# Mutating a nanobody against Cmr5

The target is the type III-B CRISPR module-associated protein Cmr5, from Bacteroidaceae.

Target sequence: MKIKNEYIQKAVEALTQSAIVVNEGYNSVFKGYISGLGASIIQAGLLPSVILYENSPSSRDDKGKVIDAIVYMLVHQFQYTGLKDTSLSNYIISEHLNGNEYKLLLDINEALVAIKLALRMFNSQED

Starting nanobody, numbered sequentially along the chain: QVQLQESGGGLVQAGGSLRLSCAASGGTSSFRILAWFRQAPGKAREFAAGIAIITETTDYEDSVKGRFTISRDNAKNTMYLQMNSLKPEDTAVYYCAAGRPRPASSLRNPDKWDYWGKGTQVTVSS

Structure prediction before any mutation:
Amino acid sequence: MKIKNEYIQKAVEALTQSAIVVNEGYNSVFKGYISGLGASIIQAGLLPSVILYENSPSSRDDKGKVIDAIVYMLVHQFQYTGLKDTSLSNYIISEHLNGNEYKLLLDINEALVAIKLALRMFNSQED
Amino acid sequence: QVQLQESGGGLVQAGGSLRLSCAASGGTSSFRILAWFRQAPGKAREFAAGIAIITETTDYEDSVKGRFTISRDNAKNTMYLQMNSLKPEDTAVYYCAAGRPRPASSLRNPDKWDYWGKGTQVTVSS
């Protein structure tokens, strides 16, 4: 998979906007959350994986922040303007009904790779 | 202890402009929606403008649309309200507010606002 430099730069923005990265650092649990989401998409499918993560209770280090970072990438890098008024899970359902889910899946996977790479630019912290 | 602090209010002539700021501190990492509300004398507090942090979706009360612009500085944990073409009817105490809903919902949903500032007075004279 070839990742453009602008995707990594946008992923740095996504990490800070989602508050995964705060003061140049992040809780090390996010490495597992990101890898776990990628694995879950392969094993259980896109929609079930997004539903599980998206509905985590809001907290400093919750899994839902990974979905927030992906949504940031989809809206601001990949131009999915339809996400501005709906959840990612509802958007996946809509794209499936319109026959467009495969492109969305590819773009989500590219976003995850970019986010994973960008996270290496920051300091991991045990919490 | 989340704290929201408004500034930039004051007295201005009709047709003038003001820029309000809302600085956020404390446990701000879970904020997902931000807004300005206002309360005119003798009236209920009402939504004026809001923004969703991740998508940057904005919404405006009809009476301010085209005159007010909400924005946010990613680096400073600060939200702004640029108010142009001010009218006497805009006279109110302006409050910043923050919410944490997941998944994101309509910015106008009154049940989504967890934190409030103390307000800043805006007075527009004829």

Nothing here is measured at the bench: every structure and every effect on binding is a model's prediction.

## 1. Binder positions 30 and 32

For serine 30 to asparagine with arginine 32 to histidine, both in CDR1, the model predicts badly impaired binding. In the starting design, Ser30 hydrogen-bonds to the backbone of the target's Ser59, and Arg32 forms a salt bridge with the target's Asp68. Histidine is shorter and mostly uncharged, so it probably cannot keep that bridge, though the candidate has no reliable pose to confirm this.

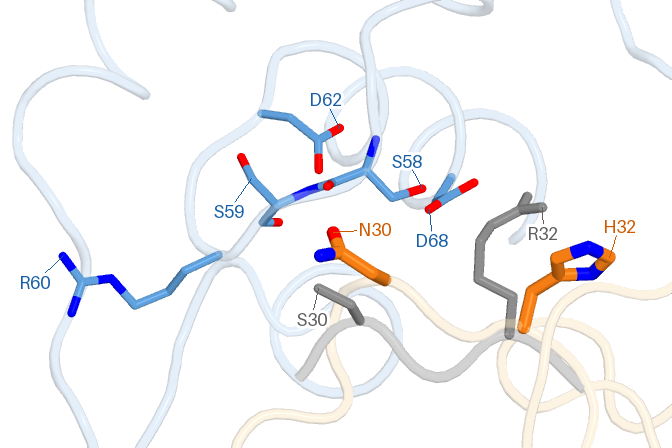
Serine 30 to asparagine and arginine 32 to histidine, overlaid on the earlier pose, with old side chains gray, new ones orange and the target's Ser59, Asp68 and neighbors blue. The close-ups each come from a single predicted structure, whose polar contacts are dashed; only those that persist from model to model count as bonds in the text.

## 2. Binder positions 29, 30 and 54

Carrying serine 29 to leucine, serine 30 to leucine and isoleucine 54 to valine, the binder is predicted to bind far worse than the starting design. The leucines remove hydroxyls that bond to the target's Lys65 and Ser59. Valine trims Ile54, a CDR2 residue nestled among the target's Gln17, Ser18, Asp68, Val71 and Tyr72. The model cannot place this candidate convincingly, and any of the mutations could be responsible.

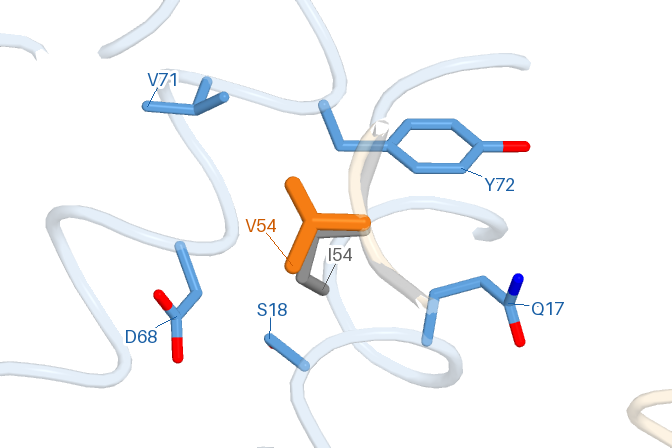
Isoleucine 54 to valine, overlaid on the earlier pose, among the target's Gln17, Ser18, Asp68, Val71 and Tyr72.

## 3. Binder position 32

Arginine 32 to lysine versus the starting design: a large predicted advantage to the starting design. Lysine keeps the positive charge that suits the target's Asp68, yet the binding pose becomes uncertain. In this setting, arginine's longer reach and broader hydrogen-bonding head may matter as well as its charge.

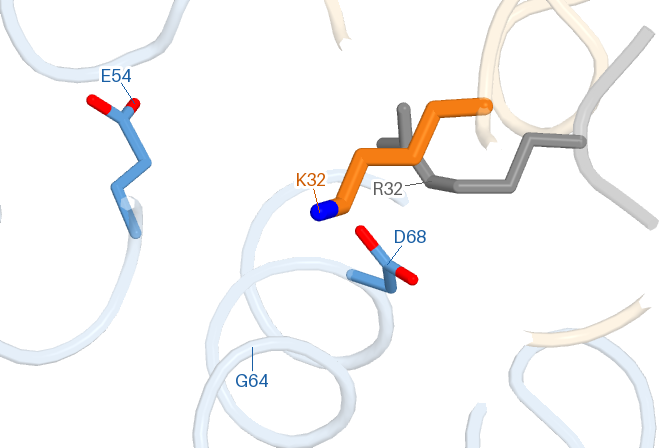
Arginine 32 to lysine, with the target's Glu54, Gly64 and Asp68.

## 4. Binder positions 54 and 55

Should the binder carry isoleucine 54 to valine and threonine 55 to serine, its affinity is expected to fall steeply. Each mutation takes one carbon from CDR2, where Ile54 rests against the target's Val71 and Tyr72, and Thr55 against its Lys84. A looser fit is a plausible cause, but no dependable pose emerges to show it.

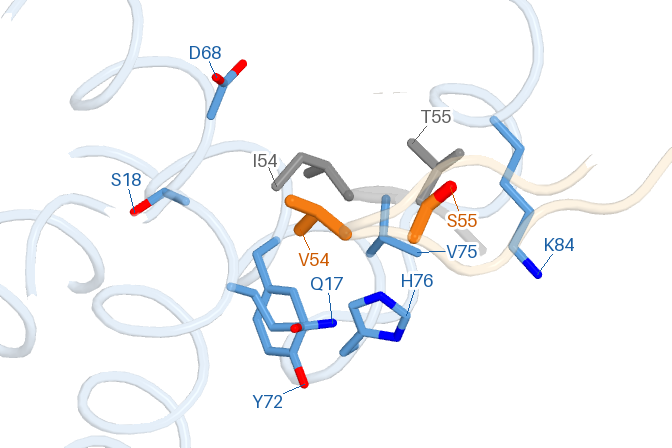
Isoleucine 54 to valine and threonine 55 to serine, overlaid on the earlier pose, near the target's Tyr72, His76 and Lys84.

## 5. Binder position 55

The model's verdict on threonine 55 to isoleucine is much weaker binding. Isoleucine retains threonine's branched shape but trades its hydroxyl for a bulkier, greasy group. The spot beside the target's Lys84 may favor something small and partly polar, although the new contacts cannot be read from so uncertain a pose.

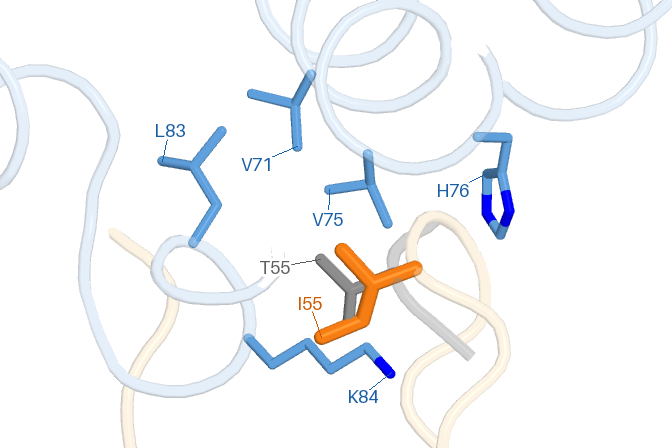
Threonine 55 to isoleucine, with the target's Val75, His76, Leu83 and Lys84.

## 6. Binder positions 29, 32 and 54

With serine 29 to arginine, arginine 32 to alanine and isoleucine 54 to leucine, the binder is expected to bind far worse. Arg29 puts a positive charge where serine bonded to the target's positive Lys65, Ala32 cannot form a salt bridge with its Asp68, and Leu54 changes the shape of a well-surrounded side chain. With no trustworthy pose, these effects cannot be separated.

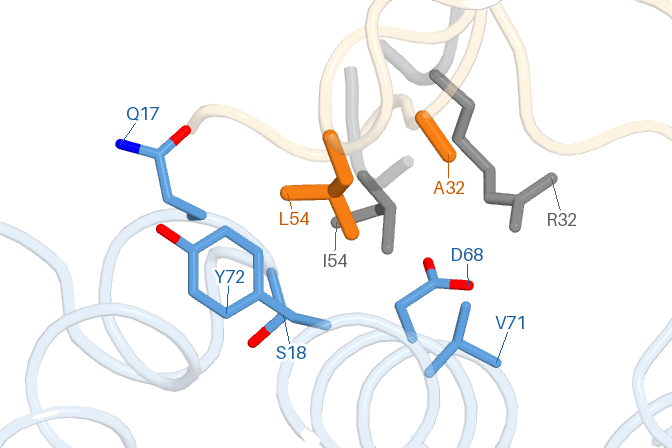
Isoleucine 54 to leucine and arginine 32 to alanine, with the target's Asp68, Val71 and Tyr72.

## 7. Binder positions 53 and 54

Isoleucine 53 to threonine plus isoleucine 54 to valine versus the starting design: the prediction strongly favors the starting design. Ile53 only grazes the target's Gln17, whereas Ile54 is surrounded by target residues. Every candidate with Val54 has now lacked a credible pose, which casts suspicion on valine, but each also carries another mutation.

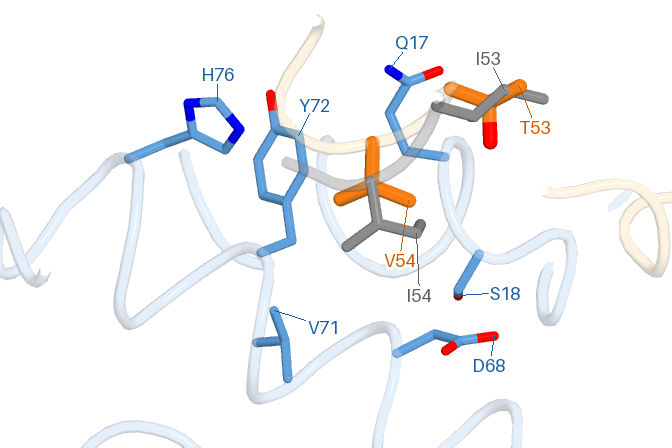
Isoleucine 54 to valine and isoleucine 53 to threonine, overlaid on the earlier pose, near the target's Gln17, Val71 and Tyr72.

## 8. Binder positions 54 and 103

If the binder takes isoleucine 54 to arginine and proline 103 to histidine, its predicted affinity drops sharply. Pro103, in CDR3, has no lasting contact to lose. Arg54 is the likelier culprit, since it brings a long, charged side chain to the largely nonpolar surface of the target's Val71 and Tyr72. The pose is too unsettled to check.

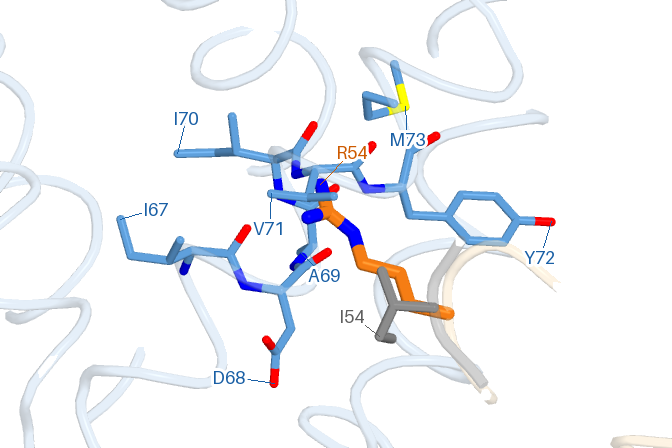
Isoleucine 54 to arginine, overlaid on the earlier pose, beside the target's Asp68, Val71 and Tyr72.

## 9. Binder positions 30 and 32

For serine 30 to arginine with arginine 32 to asparagine, the computed result is severely impaired binding, with no clear pose. Asparagine is short and neutral, so it cannot form a salt bridge with the target's Asp68. An arginine at position 30, where serine bonded to the target's Ser59, apparently cannot compensate.

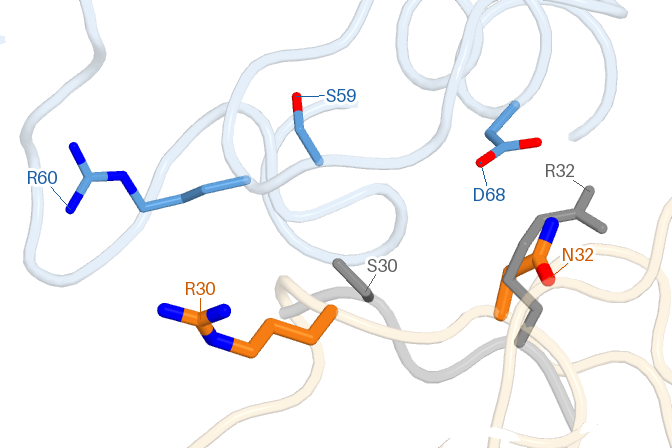
Arginine 32 to asparagine and serine 30 to arginine, with the target's Ser59, Arg60 and Asp68.

## 10. Binder position 103

Carrying proline 103 to leucine, the binder is predicted to bind better than the starting design. Where proline made no consistent contact, leucine reaches a target loop and rests on Ser87. The added contact, and perhaps a less constrained CDR3 backbone, seem to outweigh a lost hydrogen bond between the binder's Ser30 and the target's Ser59. This becomes the best design so far, and Leu103 is carried forward.

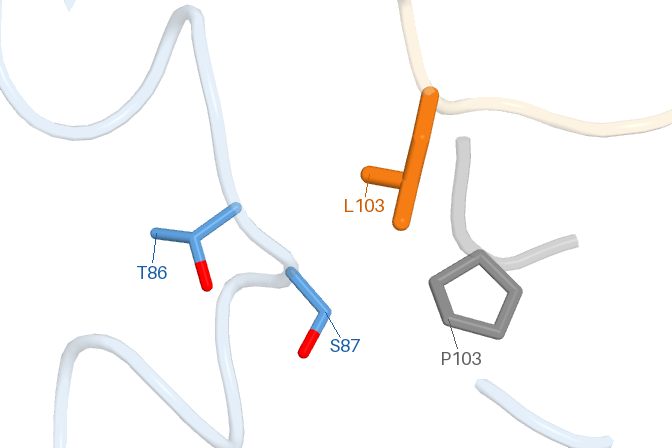
Proline 103 to leucine, with the old binder overlaid on the new pose, beside the target's Thr86 and Ser87.

## 11. Binder position 32

Arginine 32 to lysine versus the best design so far: a predicted advantage to the existing design. With Leu103 present, Arg32 forms salt bridges with the target's Asp62 and Asp68 and hydrogen-bonds to its Ser58. Lysine keeps only the bridge to Asp68, probably because its compact amino group cannot span the same partners. Arg32 stays.

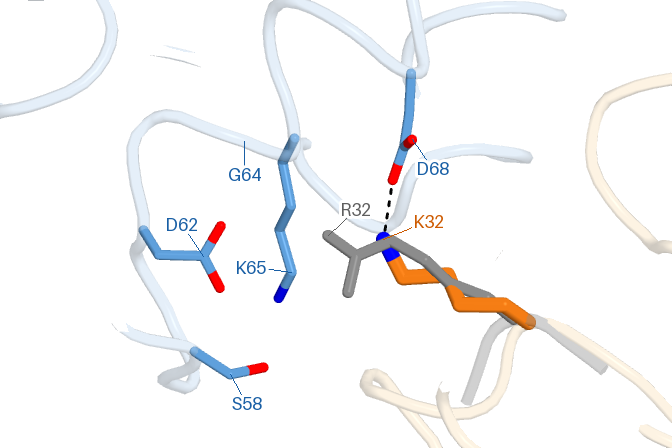
Arginine 32 to lysine, with the target's Ser58, Asp62 and Asp68.

## 12. Binder positions 29, 55 and 57

Should the binder carry serine 29 to alanine, threonine 55 to isoleucine and threonine 57 to serine, its modelled affinity falls. The backbones of Ala29 and Ile55 gain hydrogen bonds to the target's Lys65 and His76 respectively, and the binder's Glu56 gains one to Gln17. Ile55 still leans on the target's Lys84, while Ser57 loses threonine's light touch there. These contacts do not explain the decline, though Ile55 also fared poorly alone.

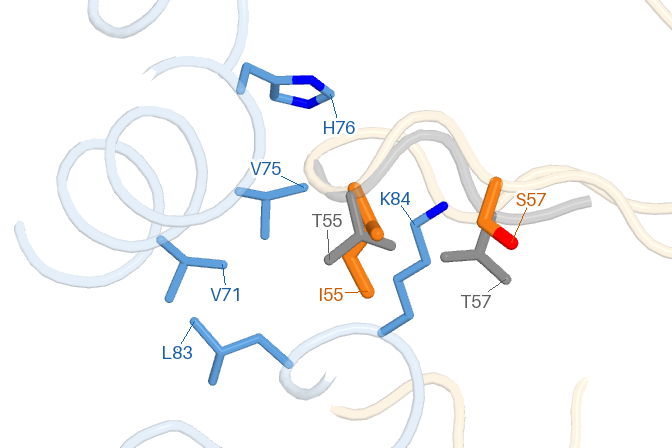
Threonine 55 to isoleucine and threonine 57 to serine, near the target's His76, Leu83 and Lys84.

## 13. Binder position 30

For serine 30 to arginine, the model returns essentially unaltered binding. Ser30 no longer has a regular partner, and arginine merely brushes the target's Ser59, while the binder's Ile54 loses contact with Gln17. The position seems to have room for a long side chain without gaining much from it. The mutation is not kept.

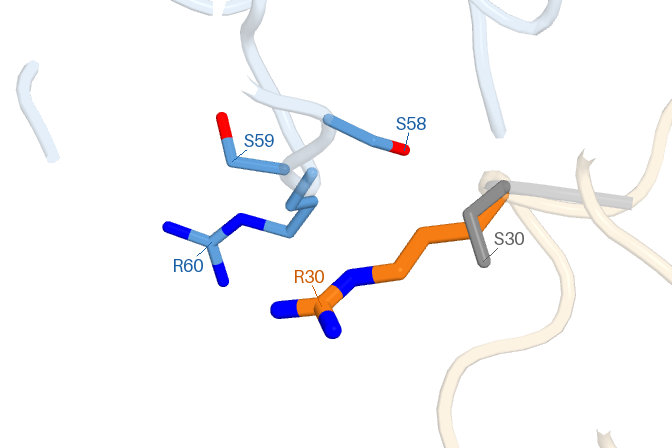
Serine 30 to arginine, beside the target's Ser58, Ser59 and Arg60.

## 14. Binder positions 32, 57 and 102

With arginine 32 to isoleucine, threonine 57 to glycine and arginine 102 to tyrosine, the binder is predicted to bind far worse than the best design so far. Both arginines form salt bridges with the target's Asp68, and Arg102, in CDR3, also bonds to the backbone of the target's Glu54 and Gly64. Thr57 makes only a faint contact with the target's Lys84. Stripping positive charge from an acidic patch is the likeliest cause, though the candidate yields no usable pose.

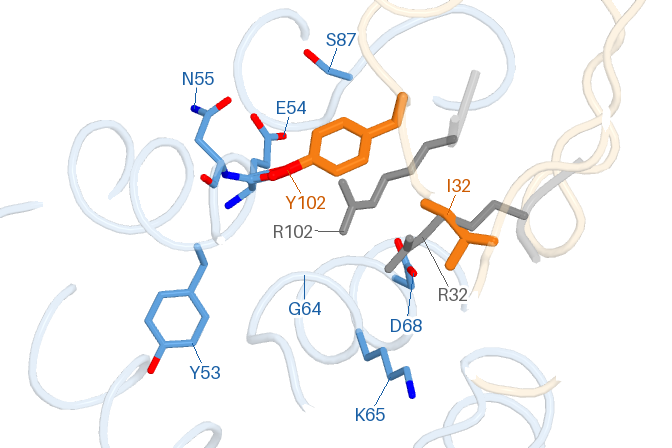
Arginine 102 to tyrosine and arginine 32 to isoleucine, near the target's Glu54, Gly64 and Asp68.

## 15. Binder positions 30, 32 and 101

Serine 30 to arginine, arginine 32 to lysine and proline 101 to aspartate versus the best design so far: a predicted advantage to the candidate. Arg30 settles against the target's Ser59, and Lys32 holds the salt bridge to its Asp68. Asp101, like the proline before it, makes no persistent contact.

The neighboring Arg102, however, leaves the target's Asp68 and Gly64 to lie against Val71 and bond to the backbone of Leu83. The binder's Glu56 also gains a hydrogen bond to the target's Gln17 as Ile54 moves off it.

On their own, Arg30 was neutral and Lys32 unfavorable. Replacing the proline may let CDR3 rearrange, but Asp101 is never tried alone, so the credit belongs to the combination. All three mutations are carried forward.

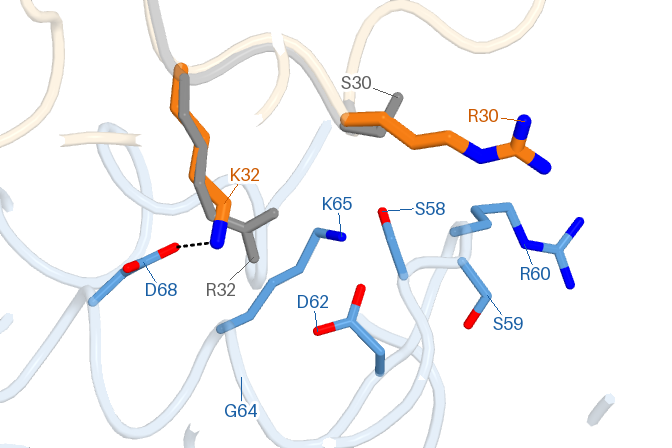
Arginine 32 to lysine and serine 30 to arginine, with the target's Ser58, Ser59, Asp62 and Asp68.

## 16. Binder position 105

If the binder takes serine 105 to glycine, its affinity is expected to drop steeply. Ser105 only skims the target's Asp85, but the effects spread beyond that lost touch. The binder's Ala104 loses its backbone-to-backbone hydrogen bond with Lys84, Arg102 leaves Val71, and Glu56 releases Gln17, which Ile54 contacts again. Glycine's flexibility may unsettle the CDR3 shape that supports this arrangement. Ser105 stays.

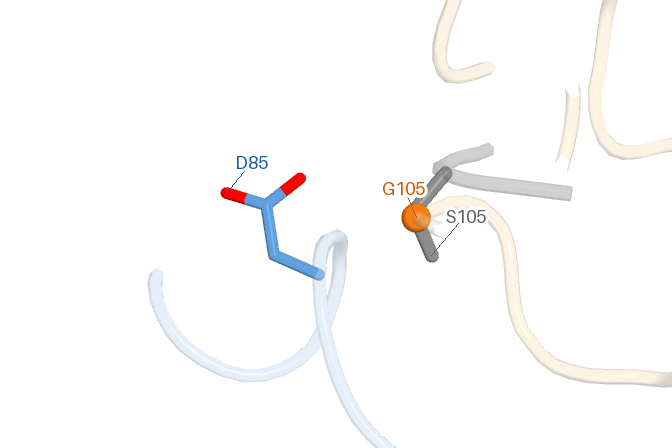
Serine 105 to glycine, beside the target's Asp85.

## 17. Binder positions 100 and 113

For arginine 100 to leucine with tryptophan 113 to tyrosine, both in CDR3, the model predicts improved binding. Position 100 makes only glancing contact with the target's Ser58 before and after, and position 113 has no sustained contact either way. The visible gain is that the binder's Arg30 now also rests on Ser58. The benefit may be indirect, and neither mutation can be singled out. Both are kept.

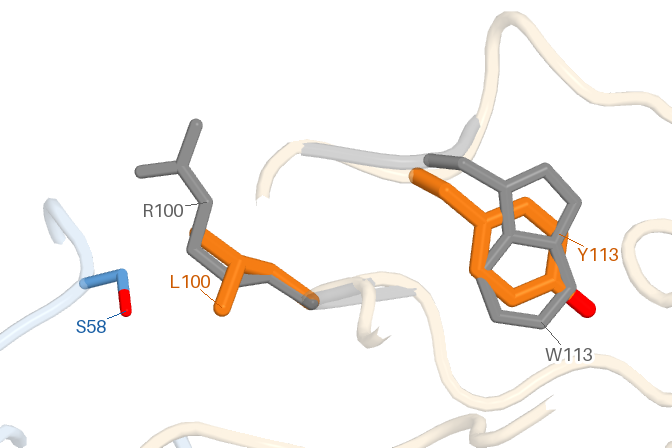
Arginine 100 to leucine and tryptophan 113 to tyrosine, with the target's Ser58.

## 18. Binder position 102

Carrying arginine 102 to isoleucine, the binder is predicted to bind far worse than the best design so far. Arginine lies along the target's Val71 and hydrogen-bonds to the backbone of Leu83 and Thr86. Isoleucine, short and without side-chain donors, manages only a slight contact with the target's Asp68. The binder's Ala104 also loses its bond to Lys84, and Arg30 slips off Ser58, suggesting that Arg102 steadies the wider interface.

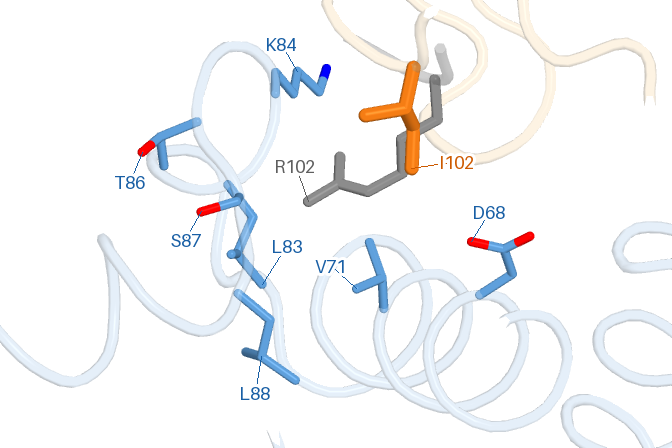
Arginine 102 to isoleucine, with the target's Asp68, Val71, Leu83 and Thr86.

## What this target wants from a binder

The best design overall is candidate 17, with Arg30, Lys32, Leu100, Asp101, Leu103 and Tyr113. It is predicted to bind far better than the starting nanobody, and the model is confident of its interface.

Final sequence: QVQLQESGGGLVQAGGSLRLSCAASGGTSRFKILAWFRQAPGKAREFAAGIAIITETTDYEDSVKGRFTISRDNAKNTMYLQMNSLKPEDTAVYYCAAGLDRLASSLRNPDKYDYWGKGTQVTVSS

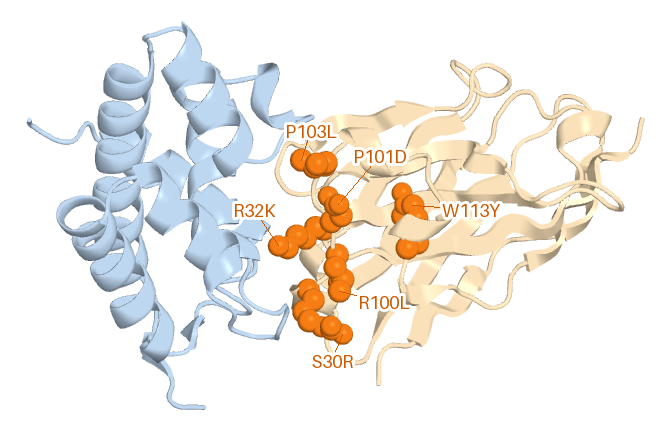
The final complex, with the target pale blue, the binder pale orange and the side chains that differ from the start as orange spheres.

In CDR1, the predictions favor a positive side chain at position 32, facing the target's Asp68. Arginine beats lysine in direct swaps, and lysine comes out ahead only alongside Arg30 and Asp101. Position 30 accommodates arginine against the target's Ser58 and Ser59.

In CDR2, they favor keeping Ile54, whose side chain fits among the target's Ser18, Asp68, Val71 and Tyr72 while its backbone bonds to His76. Every replacement fares badly, though none is tried alone. Threonine suits position 55 beside the target's Lys84, and Glu56 and the framework's Arg72 supply hydrogen bonds to the target's Gln17.

In CDR3, they favor following the target from Leu83 to Thr86. That means the long, hydrogen-bonding arginine at 102, leucine at 103 (finally resting on Asp85 and Thr86), and Ala104 and Ser105, whose backbones bond to Lys84 and Asp85.

The predictions argue against an uncharged residue at 32, isoleucine at 55 or 102, and glycine at 105. They also suggest caution in judging a position by its direct contacts, since residues that hardly meet the target may shape the loops that do.